# Designing a minibinder against a MaoC like domain-containing protein

The target is a MaoC like domain-containing protein from Alphaproteobacteria.

Target sequence: MSQGPAPNWIALPDAVLDTASAKVDAFARALAGGSPATFPAGHVPATYAFTVFAGAESGGRIEAIARERGAMLVHQAQAFTYHAPLERDRLYAVSLDWHANPERDDRLVLRGRVHDGDGPLLQEFTAEIVLFVNRKEPAHG

Starting minibinder sequence: MKVLKEKTFESENGKIEVTVRVVRKDDGRILVELDFRAKGEPELSKTIKFDFPPDDDVEDIVELALGLSKEERAELLALADALENL

Co-folded model of the target and the binder:
């Protein structure tokens, strides 16, 4: 087995994913353009867990990295791996981390892993983010 | 890996091509890949993958790949939009 250097994962603060029915319903309605008929009752949409990154702390840290480099963020790839479904009206533990590509410093990988307490991994997701440096000189300074 | 189906369609505004690919992985899991390509702007290409537990119902997978309803396509496009927000 041959691979490049192992990634240096950097932890973000742990998060809690809340599948309260009201929150899931609001997400599902936004996703479906106002019609939840495409989702079964009791369903947690497959991408719901990604909303933990909409929280200011985790998203703010990734945005801060871009700001320090004078760069814009572009989500180039996202992957979701499902092992077992989420249930409504539960709280799930989410571990979050990220790393820079050791060979491409304009690429970050963000990862979340959703567990049922100290039990099994239910879902994981990753996002590959590209930093585009805008090299425009300030027009007046 | 075995590609079971692949279908390309356009967003309703005609500016984005979406390729949906359904793949059976070597371990039996089902991978649904979405490739979004902005016409005329290849830097705005995006890939989303969903990896699901094994499912032996190939016709449901084929139906997903070939016959997505208008609502299901809108959901996939809305997913892509929602996932651009951190």
């Amino acid at each position: 087995m041959s691979q490049g250097p192992a990634p240096n994962w950097i932890a973000l603060p742990d998060a809690v994913l809340d599948t309260a029915s009201a929150k899931v319903d609001a997400f599902a309605r936004a996703l479906a353009g106002g019609s939840p008929a495409t989702f079964p009752a009791g369903h947690v949409p497959a991408t719901y867990a990604f909303t933990v990154f909409a929280g200011a702390e985790s998203g703010g840290r990734i945005e801060a990295i871009a700001r320090e480099r004078g760069a814009m963020l572009v989500h180039q790839a996202q992957a979701f791996t499902y092992h077992a479904p989420l249930e409504r009206d539960r709280l799930y533990a989410v571990s979050l981390d990220w790393h820079a590509n050791p060979e491409r410093d304009d690429r970050l990988v963000l990862r979340g892993r959703v567990h049922d307490g100290d039990g099994p991994l239910l879902q994981e997701f990753t996002a590959e983010i590209v930093l585009f440096v805008n090299r425009k000189e300030p027009a007046h300074g | 890996m075995k590609v079971l189906k692949e279908k390309t369609f356009e967003s309703e505004n005609g500016k984005i091509e979406v390729t949906v690919r359904v793949v059976r992985k070597d371990d039996g899991r089902i991978l649904v890949e979405l490739d979004f390509r902005a016409k005329g702007e290849p830097e705005l290409s995006k890939t989303i993958k969903f990896d699901f537990p094994p499912d032996d119902d190939v016709e449901d997978i084929v139906e997903l790949a070939l016959g997505l309803s208008k609502e299901e396509r809108a959901e996939l496009l809305a997913l892509a939009d929602a996932l651009e927000n951190l």

All structures and outcomes here come from computational prediction, and none has been measured in an experiment.

## Strand 4 and the surrounding fold

Design 1 combines R29V and F50I and is predicted to bind far more weakly than the starting sequence. Originally, binder R29 on strand 3 hydrogen-bonds to the backbone of target Y82, while binder F50 on strand 4 rests against target T47, F80 and Y82. Valine cannot make that hydrogen bond, but the variant has no reliable modelled placement, so neither substitution can be singled out.

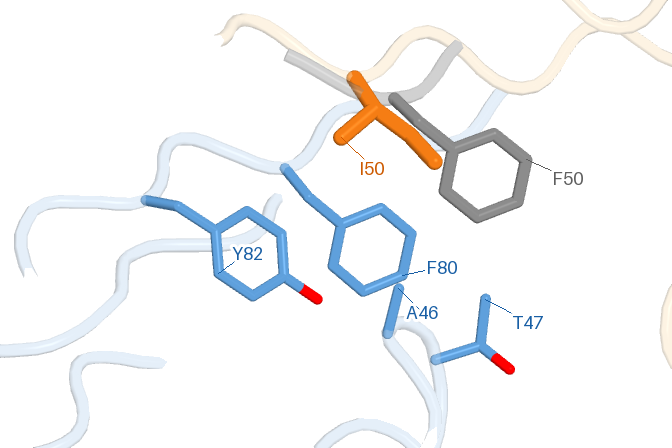
Binder substitution F50I beside target A46, T47, F80 and Y82, with the old side chain in gray, the new one in orange and target residues in blue. These views use one predicted model apiece and draw its polar contacts as dashes; only those that persist from model to model count as bonds in the text.

In design 2, L31M and I61L are expected to leave binding about as it is. Neither binder position holds a consistent contact with the target before or after, which probably explains why these conservative exchanges matter little. The starting sequence remains the parent.

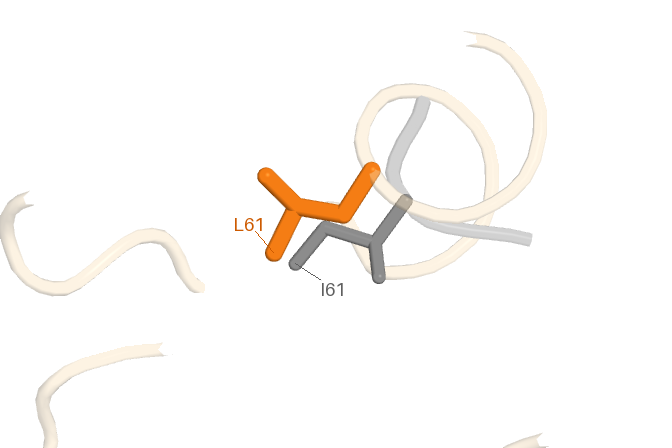
Binder substitution I61L, with the old binder overlaid on the new pose and no target residue near enough to draw.

Design 3 carries F50T, E71K and E75W, and its predicted binding is much weaker than the parent's. Threonine removes the aromatic ring that meets target F80 and Y82. On binder helix 1, lysine reverses a charge beside target T38, and tryptophan adds bulk where E75 only grazed target L31 and F39. Any of these could be responsible, and the modelled complex is too uncertain to distinguish them.

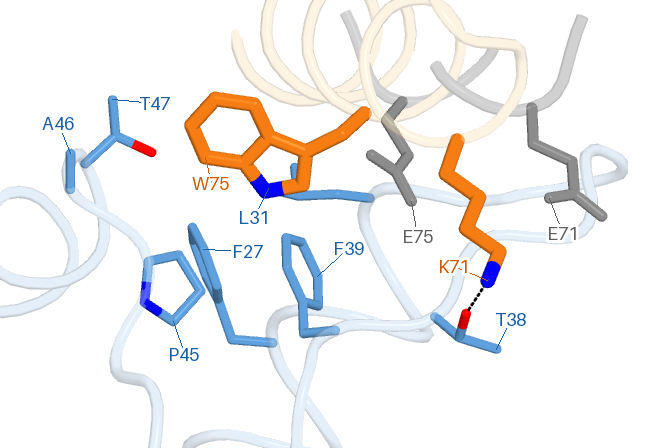
Binder substitutions E75W and E71K near target F27, L31, T38, F39 and P45.

Design 4, with S45K and F50L, is a predicted gain and becomes the parent sequence. Binder position 45 only brushes target Q76 as either residue. L50 keeps the contacts with target F80 and Y82 but gives up target T47, and the binder repositions, taking its I48 away from target F80. These contacts do not explain the gain, though they show that position 50 need not be aromatic.

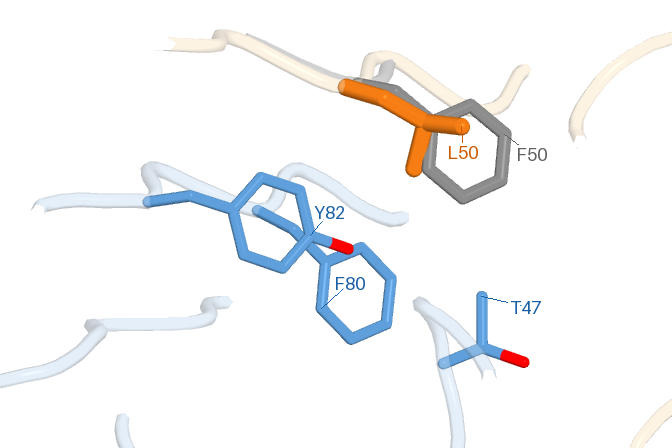
Binder substitution F50L with target T47, F80 and Y82.

## Helix 1 and strand 3

In design 5, A82I and L83F are expected to have little effect on binding. Neither binder position engages the target consistently in the parent. The binder settles differently, with I82 skimming target A54 and F83 lying against target F50 and H75. The added hydrophobic contact brings no clear benefit, and the pair is not kept.

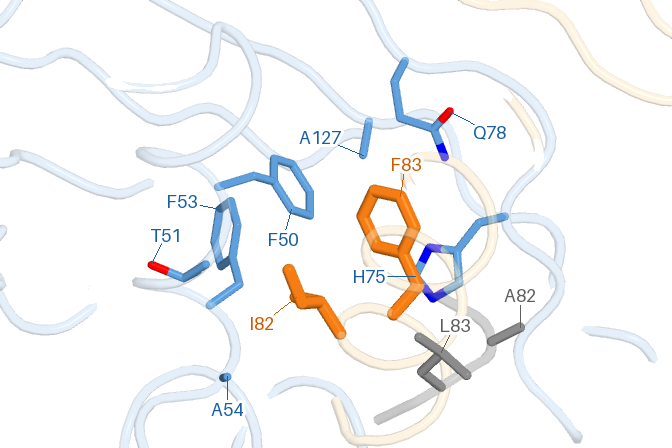
Binder substitutions L83F and A82I near target F50, A54 and H75, with the old binder overlaid on the new pose.

Design 6 pairs R29M with K46Q and is predicted to bind far less tightly than the parent. Methionine loses the hydrogen bond to the backbone of target Y82 and makes only glancing contact there and with target T81. Binder Q46 gains a hydrogen bond to target Q78, and in the altered pose binder L83 reaches target F50 and H75. These gains apparently fail to offset the lost arginine, although K46Q may carry its own cost.

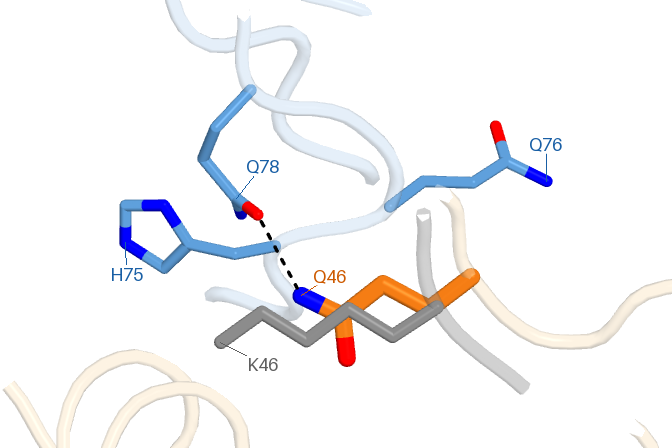
Binder substitution K46Q with target H75, Q76 and Q78.

Design 7 introduces E33V, G67I and E71A, a large predicted improvement that makes it the new parent sequence. Binder G67 offered the target no side chain, whereas I67 nestles against target L31 and F39. Binder position 71 moves from target A32 to target L31, and position 33 stays out of contact. As the binder reseats, its K46 meets target H75 and Q76 and its F52 meets target A46. Covering the hydrophobic L31/F39 patch is a plausible cause, but no substitution is tested alone.

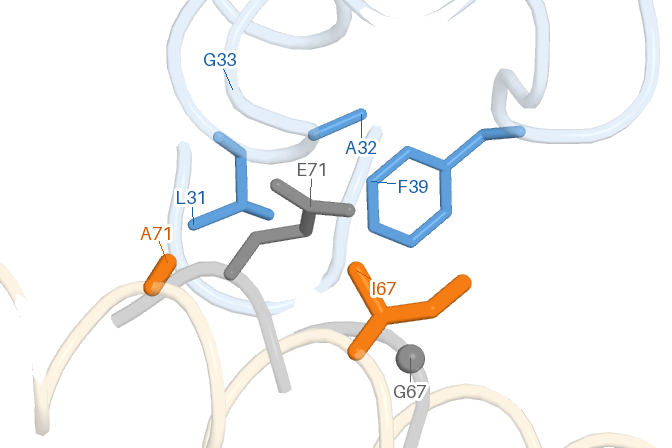
Binder substitutions E71A and G67I with target L31, A32, G33 and F39.

In design 8, R29F and A71V are expected to weaken binding sharply. V71 still touches target L31, but phenylalanine cannot donate the hydrogen bond to target Y82 and hardly reaches it. Binder P53 also loses target H83, and binder L83 loses target M72. The result again suggests a need for arginine, without excluding a penalty from the larger valine.

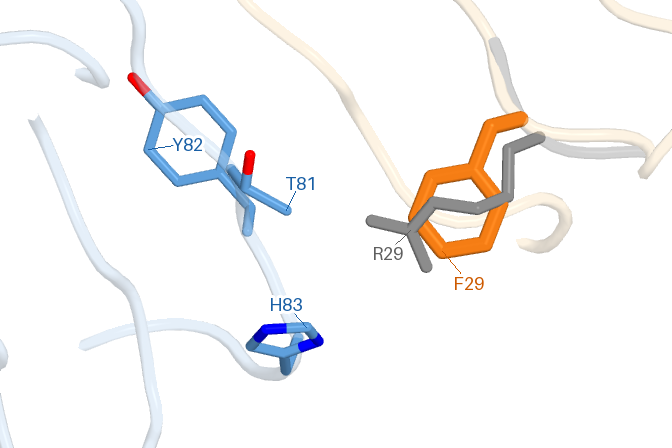
Binder substitution R29F with target T81, Y82 and H83.

Design 9, carrying D57N and L83F, has weaker predicted binding than the parent. Binder loop position 57 stays clear of the target. Position 83 exchanges target M72 and F132 for G59, I62, L73 and H75. The binder moves, and its L79 gains target F50, but its K46 loses target H75 and Q76 and its I67 loses target L31. L83F was tolerated in design 5, so any cost probably depends on context, here the disturbance of contacts gained in design 7.

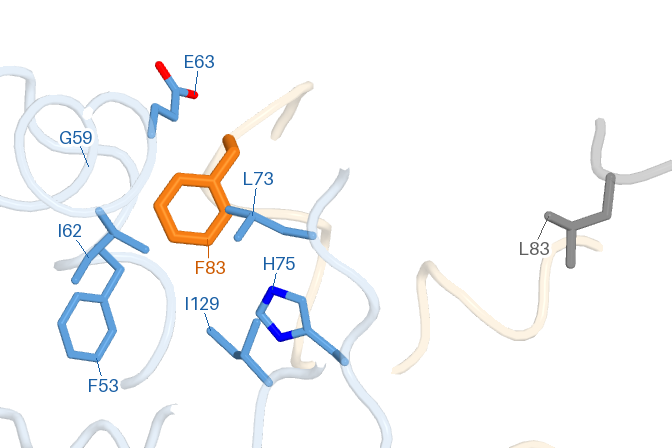
Binder substitution L83F near target G59, I62, L73 and H75, with the old binder overlaid on the new pose.

## The side chains along strand 4

Design 10 combines R29K and K49W and is a large predicted loss. Binder W49 preserves the backbone hydrogen bonds to target Q78 and F80 and extends its contact from target A79 to A77. Binder K29 keeps the positive charge but no longer holds target Y82, and binder P53 leaves target H83, despite small additions elsewhere. Arginine's longer reach and guanidinium group may therefore matter more than charge, though tryptophan could share the blame.

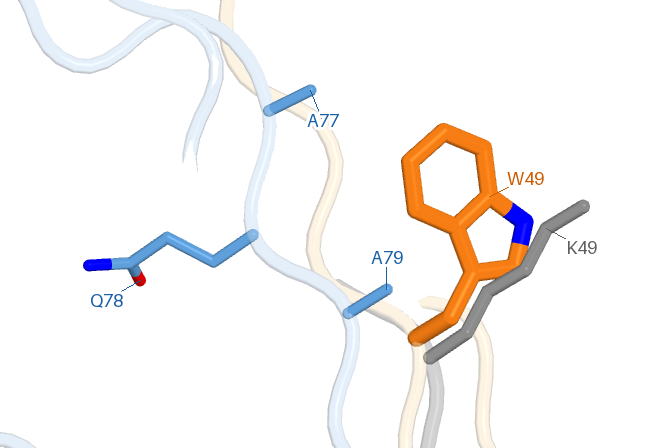
Binder substitution K49W with target A77, Q78 and A79.

In design 11, F52M, L79I and L83I are expected to reduce binding greatly. Binder M52 retains target Y82 but loses A46. The parent's L79 touches target M72 and V74 and its L83 touches target M72 and F132, while neither isoleucine makes a lasting contact. The binder moves and also loses target H75, H83 and N134. Side-chain shape seems to count as well as hydrophobicity, although the individual effects are unresolved.

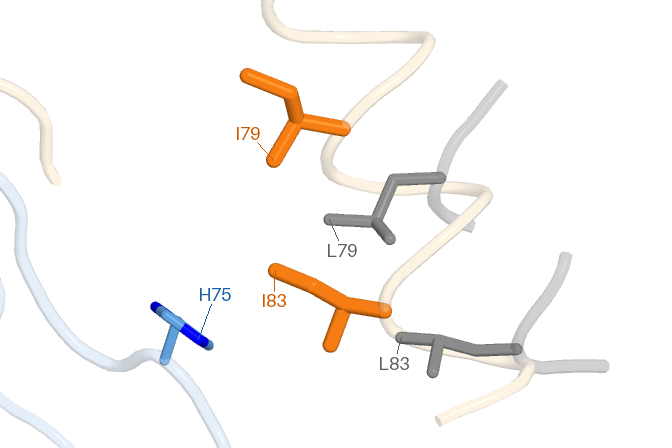
Binder substitutions L83I and L79I near target H75, with the old binder overlaid on the new pose.

Design 12, with K49I and F52Y, is predicted to bind much more weakly than the parent. Binder I49 keeps the backbone pairing and the contact with target A79. Binder Y52 stays against target Y82 but, like methionine, loses A46, while binder K46 gains target Q78. The hydroxyl may fit poorly here, but such modest contact changes do not account for the size of the drop.

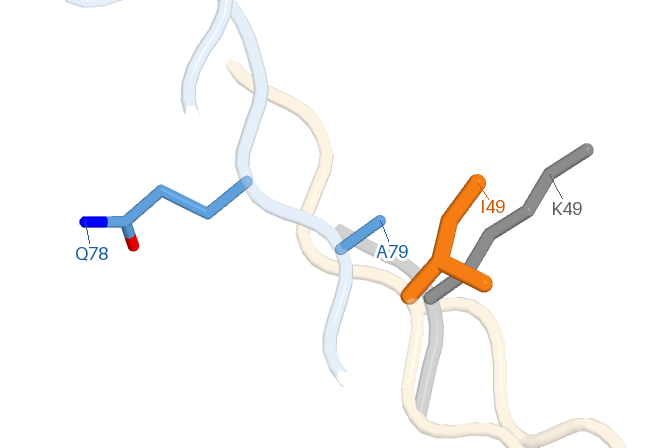
Binder substitution K49I with target Q78 and A79.

Design 13 applies K45S and L50M, is neutral in the prediction, and is not carried forward. Binder S45 grazes target Q76 as lysine did, and M50 covers target F80 and Y82 as leucine did. Added contacts with target Q78 and F132 yield no clear advantage. Position 50 appears to accept either flexible hydrophobic side chain, and lysine at 45 seems dispensable.

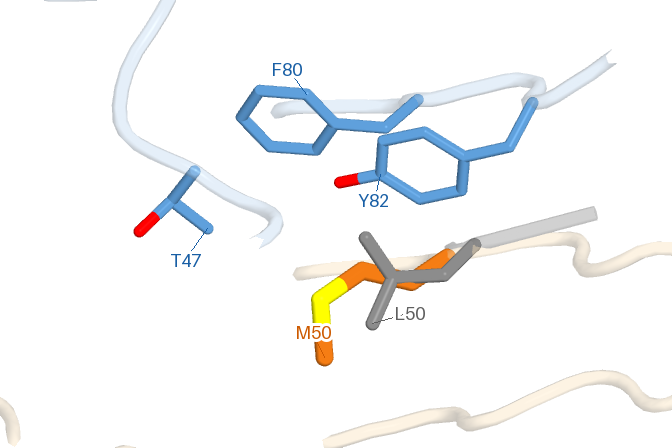
Binder substitution L50M with target T47, F80 and Y82.

## The target-facing side of helix 1

In design 14, K45Y and L68G are expected to weaken binding. Binder Y45 remains marginal to target Q76, while glycine removes the contact of binder L68 with target T47 and may loosen the helix. In the resulting pose, binder K46 loses target H75 and Q76, and binder I67 loses target L31. L68G is the likelier cause, though it is not isolated.

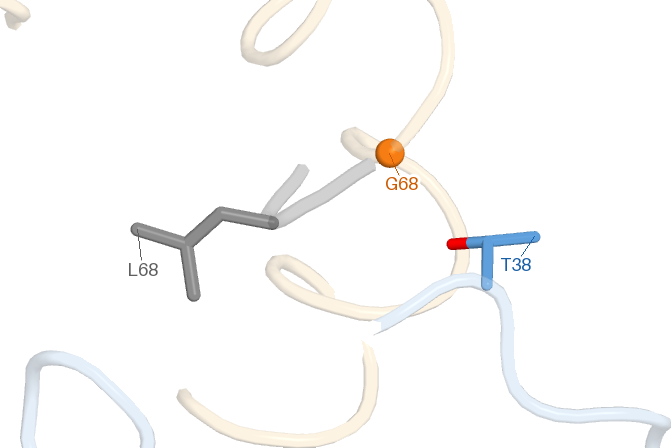
Binder substitution L68G near target T38, with the old binder overlaid on the new pose.

Design 15 contains L68M and L79N, and its predicted binding falls below the parent's. Binder M68 still meets target T47, but the polar N79 abandons target M72 and V74. Binder L83 and L86 also lose target M72 and N134, respectively, and new contacts with target A77, Q78 and F132 apparently do not compensate. Together with design 11, this suggests that leucine suits position 79.

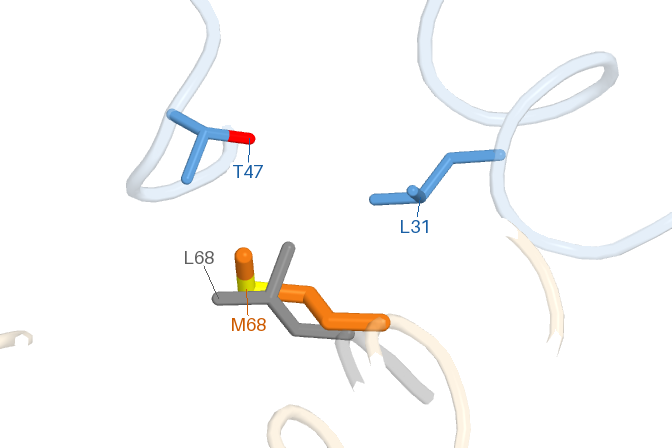
Binder substitution L68M with target L31 and T47.

Design 16, with K5R and L64E, is a predicted improvement and becomes the parent sequence. Binder position 5 makes no regular target contact as either residue. Binder L64 touched only target F39. Glutamate keeps that contact, adds target P45 and A46, and hydrogen-bonds to target H43 and the backbone of A46. The gain probably comes from its carboxylate finding polar partners in this loop while its aliphatic portion stays against the ring.

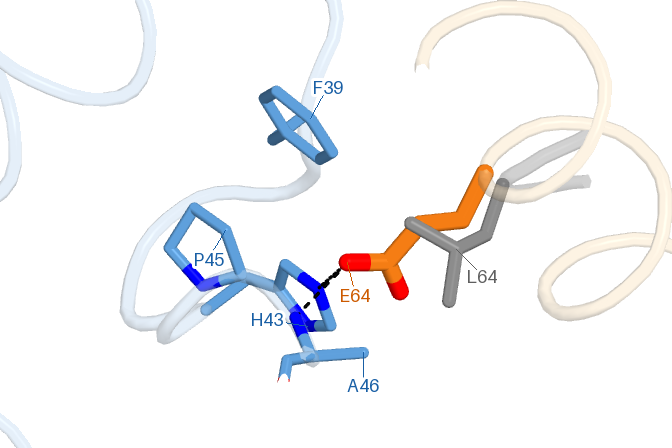
Binder substitution L64E with target F39, H43, P45 and A46.

In design 17, D51K and E64I are expected to weaken binding substantially. Binder I64 forfeits the glutamate's hydrogen bonds and only skims target F39 and A46. Binder K51 keeps its backbone pairing with target F80 and Y82 and adds contact with T81. However, binder R29 loses its bond to target Y82, F52 loses target A46, and P53 loses target H83. The new positive charge may displace R29, so both substitutions could contribute.

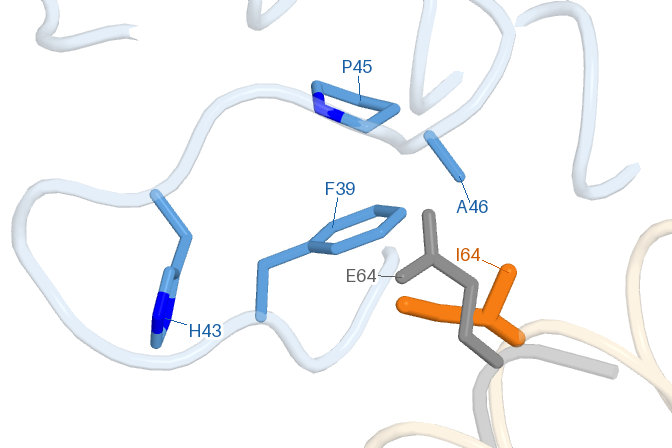
Binder substitution E64I with target F39, H43, P45 and A46.

## The interface as a whole

Design 16 is the best overall, carrying K5R, E33V, S45K, F50L, L64E, G67I and E71A. Its modelled interface is confident, and it is predicted to bind far better than the starting sequence.

Final sequence: MKVLREKTFESENGKIEVTVRVVRKDDGRILVVLDFRAKGEPELKKTIKLDFPPDDDVEDIVEEALILSKAERAELLALADALENL

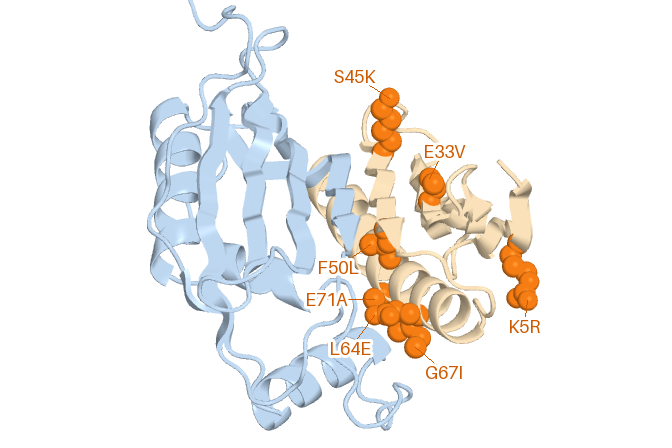
The final complex, with the target in pale blue, the binder in pale orange and side chains that differ from the start as orange spheres.

The predictions favor a binder that pairs one strand with the target, using the backbones of binder T47, K49 and D51 to hydrogen-bond along target Q76, Q78, F80 and Y82. Beside this pairing, they favor leucine or methionine at binder position 50 against target F80 and Y82, phenylalanine at 52 against target A46 and Y82, and arginine at 29 to reach the backbone of target Y82. Binder K46 and P53 flank these contacts at target H75 and H83.

On helix 1, the favored pattern is glutamate at 64 for the target loop around H43 and A46, isoleucine at 67 and alanine at 71 for the target L31/F39 patch, and leucine at 68 for target T47. Leucines at 79 and 83 cover target V74 and M72.

The predictions argue against replacing binder R29 or F52, placing isoleucine or threonine at 50, lysine at 51, isoleucine at 64 or glycine at 68, and exchanging L79 for isoleucine or asparagine. Each warning rests on combined substitutions and is therefore an inference. Extra bulk at 49 or 83 brings no predicted benefit in these designs, and new contacts appear to be worth little when they come at the expense of established ones.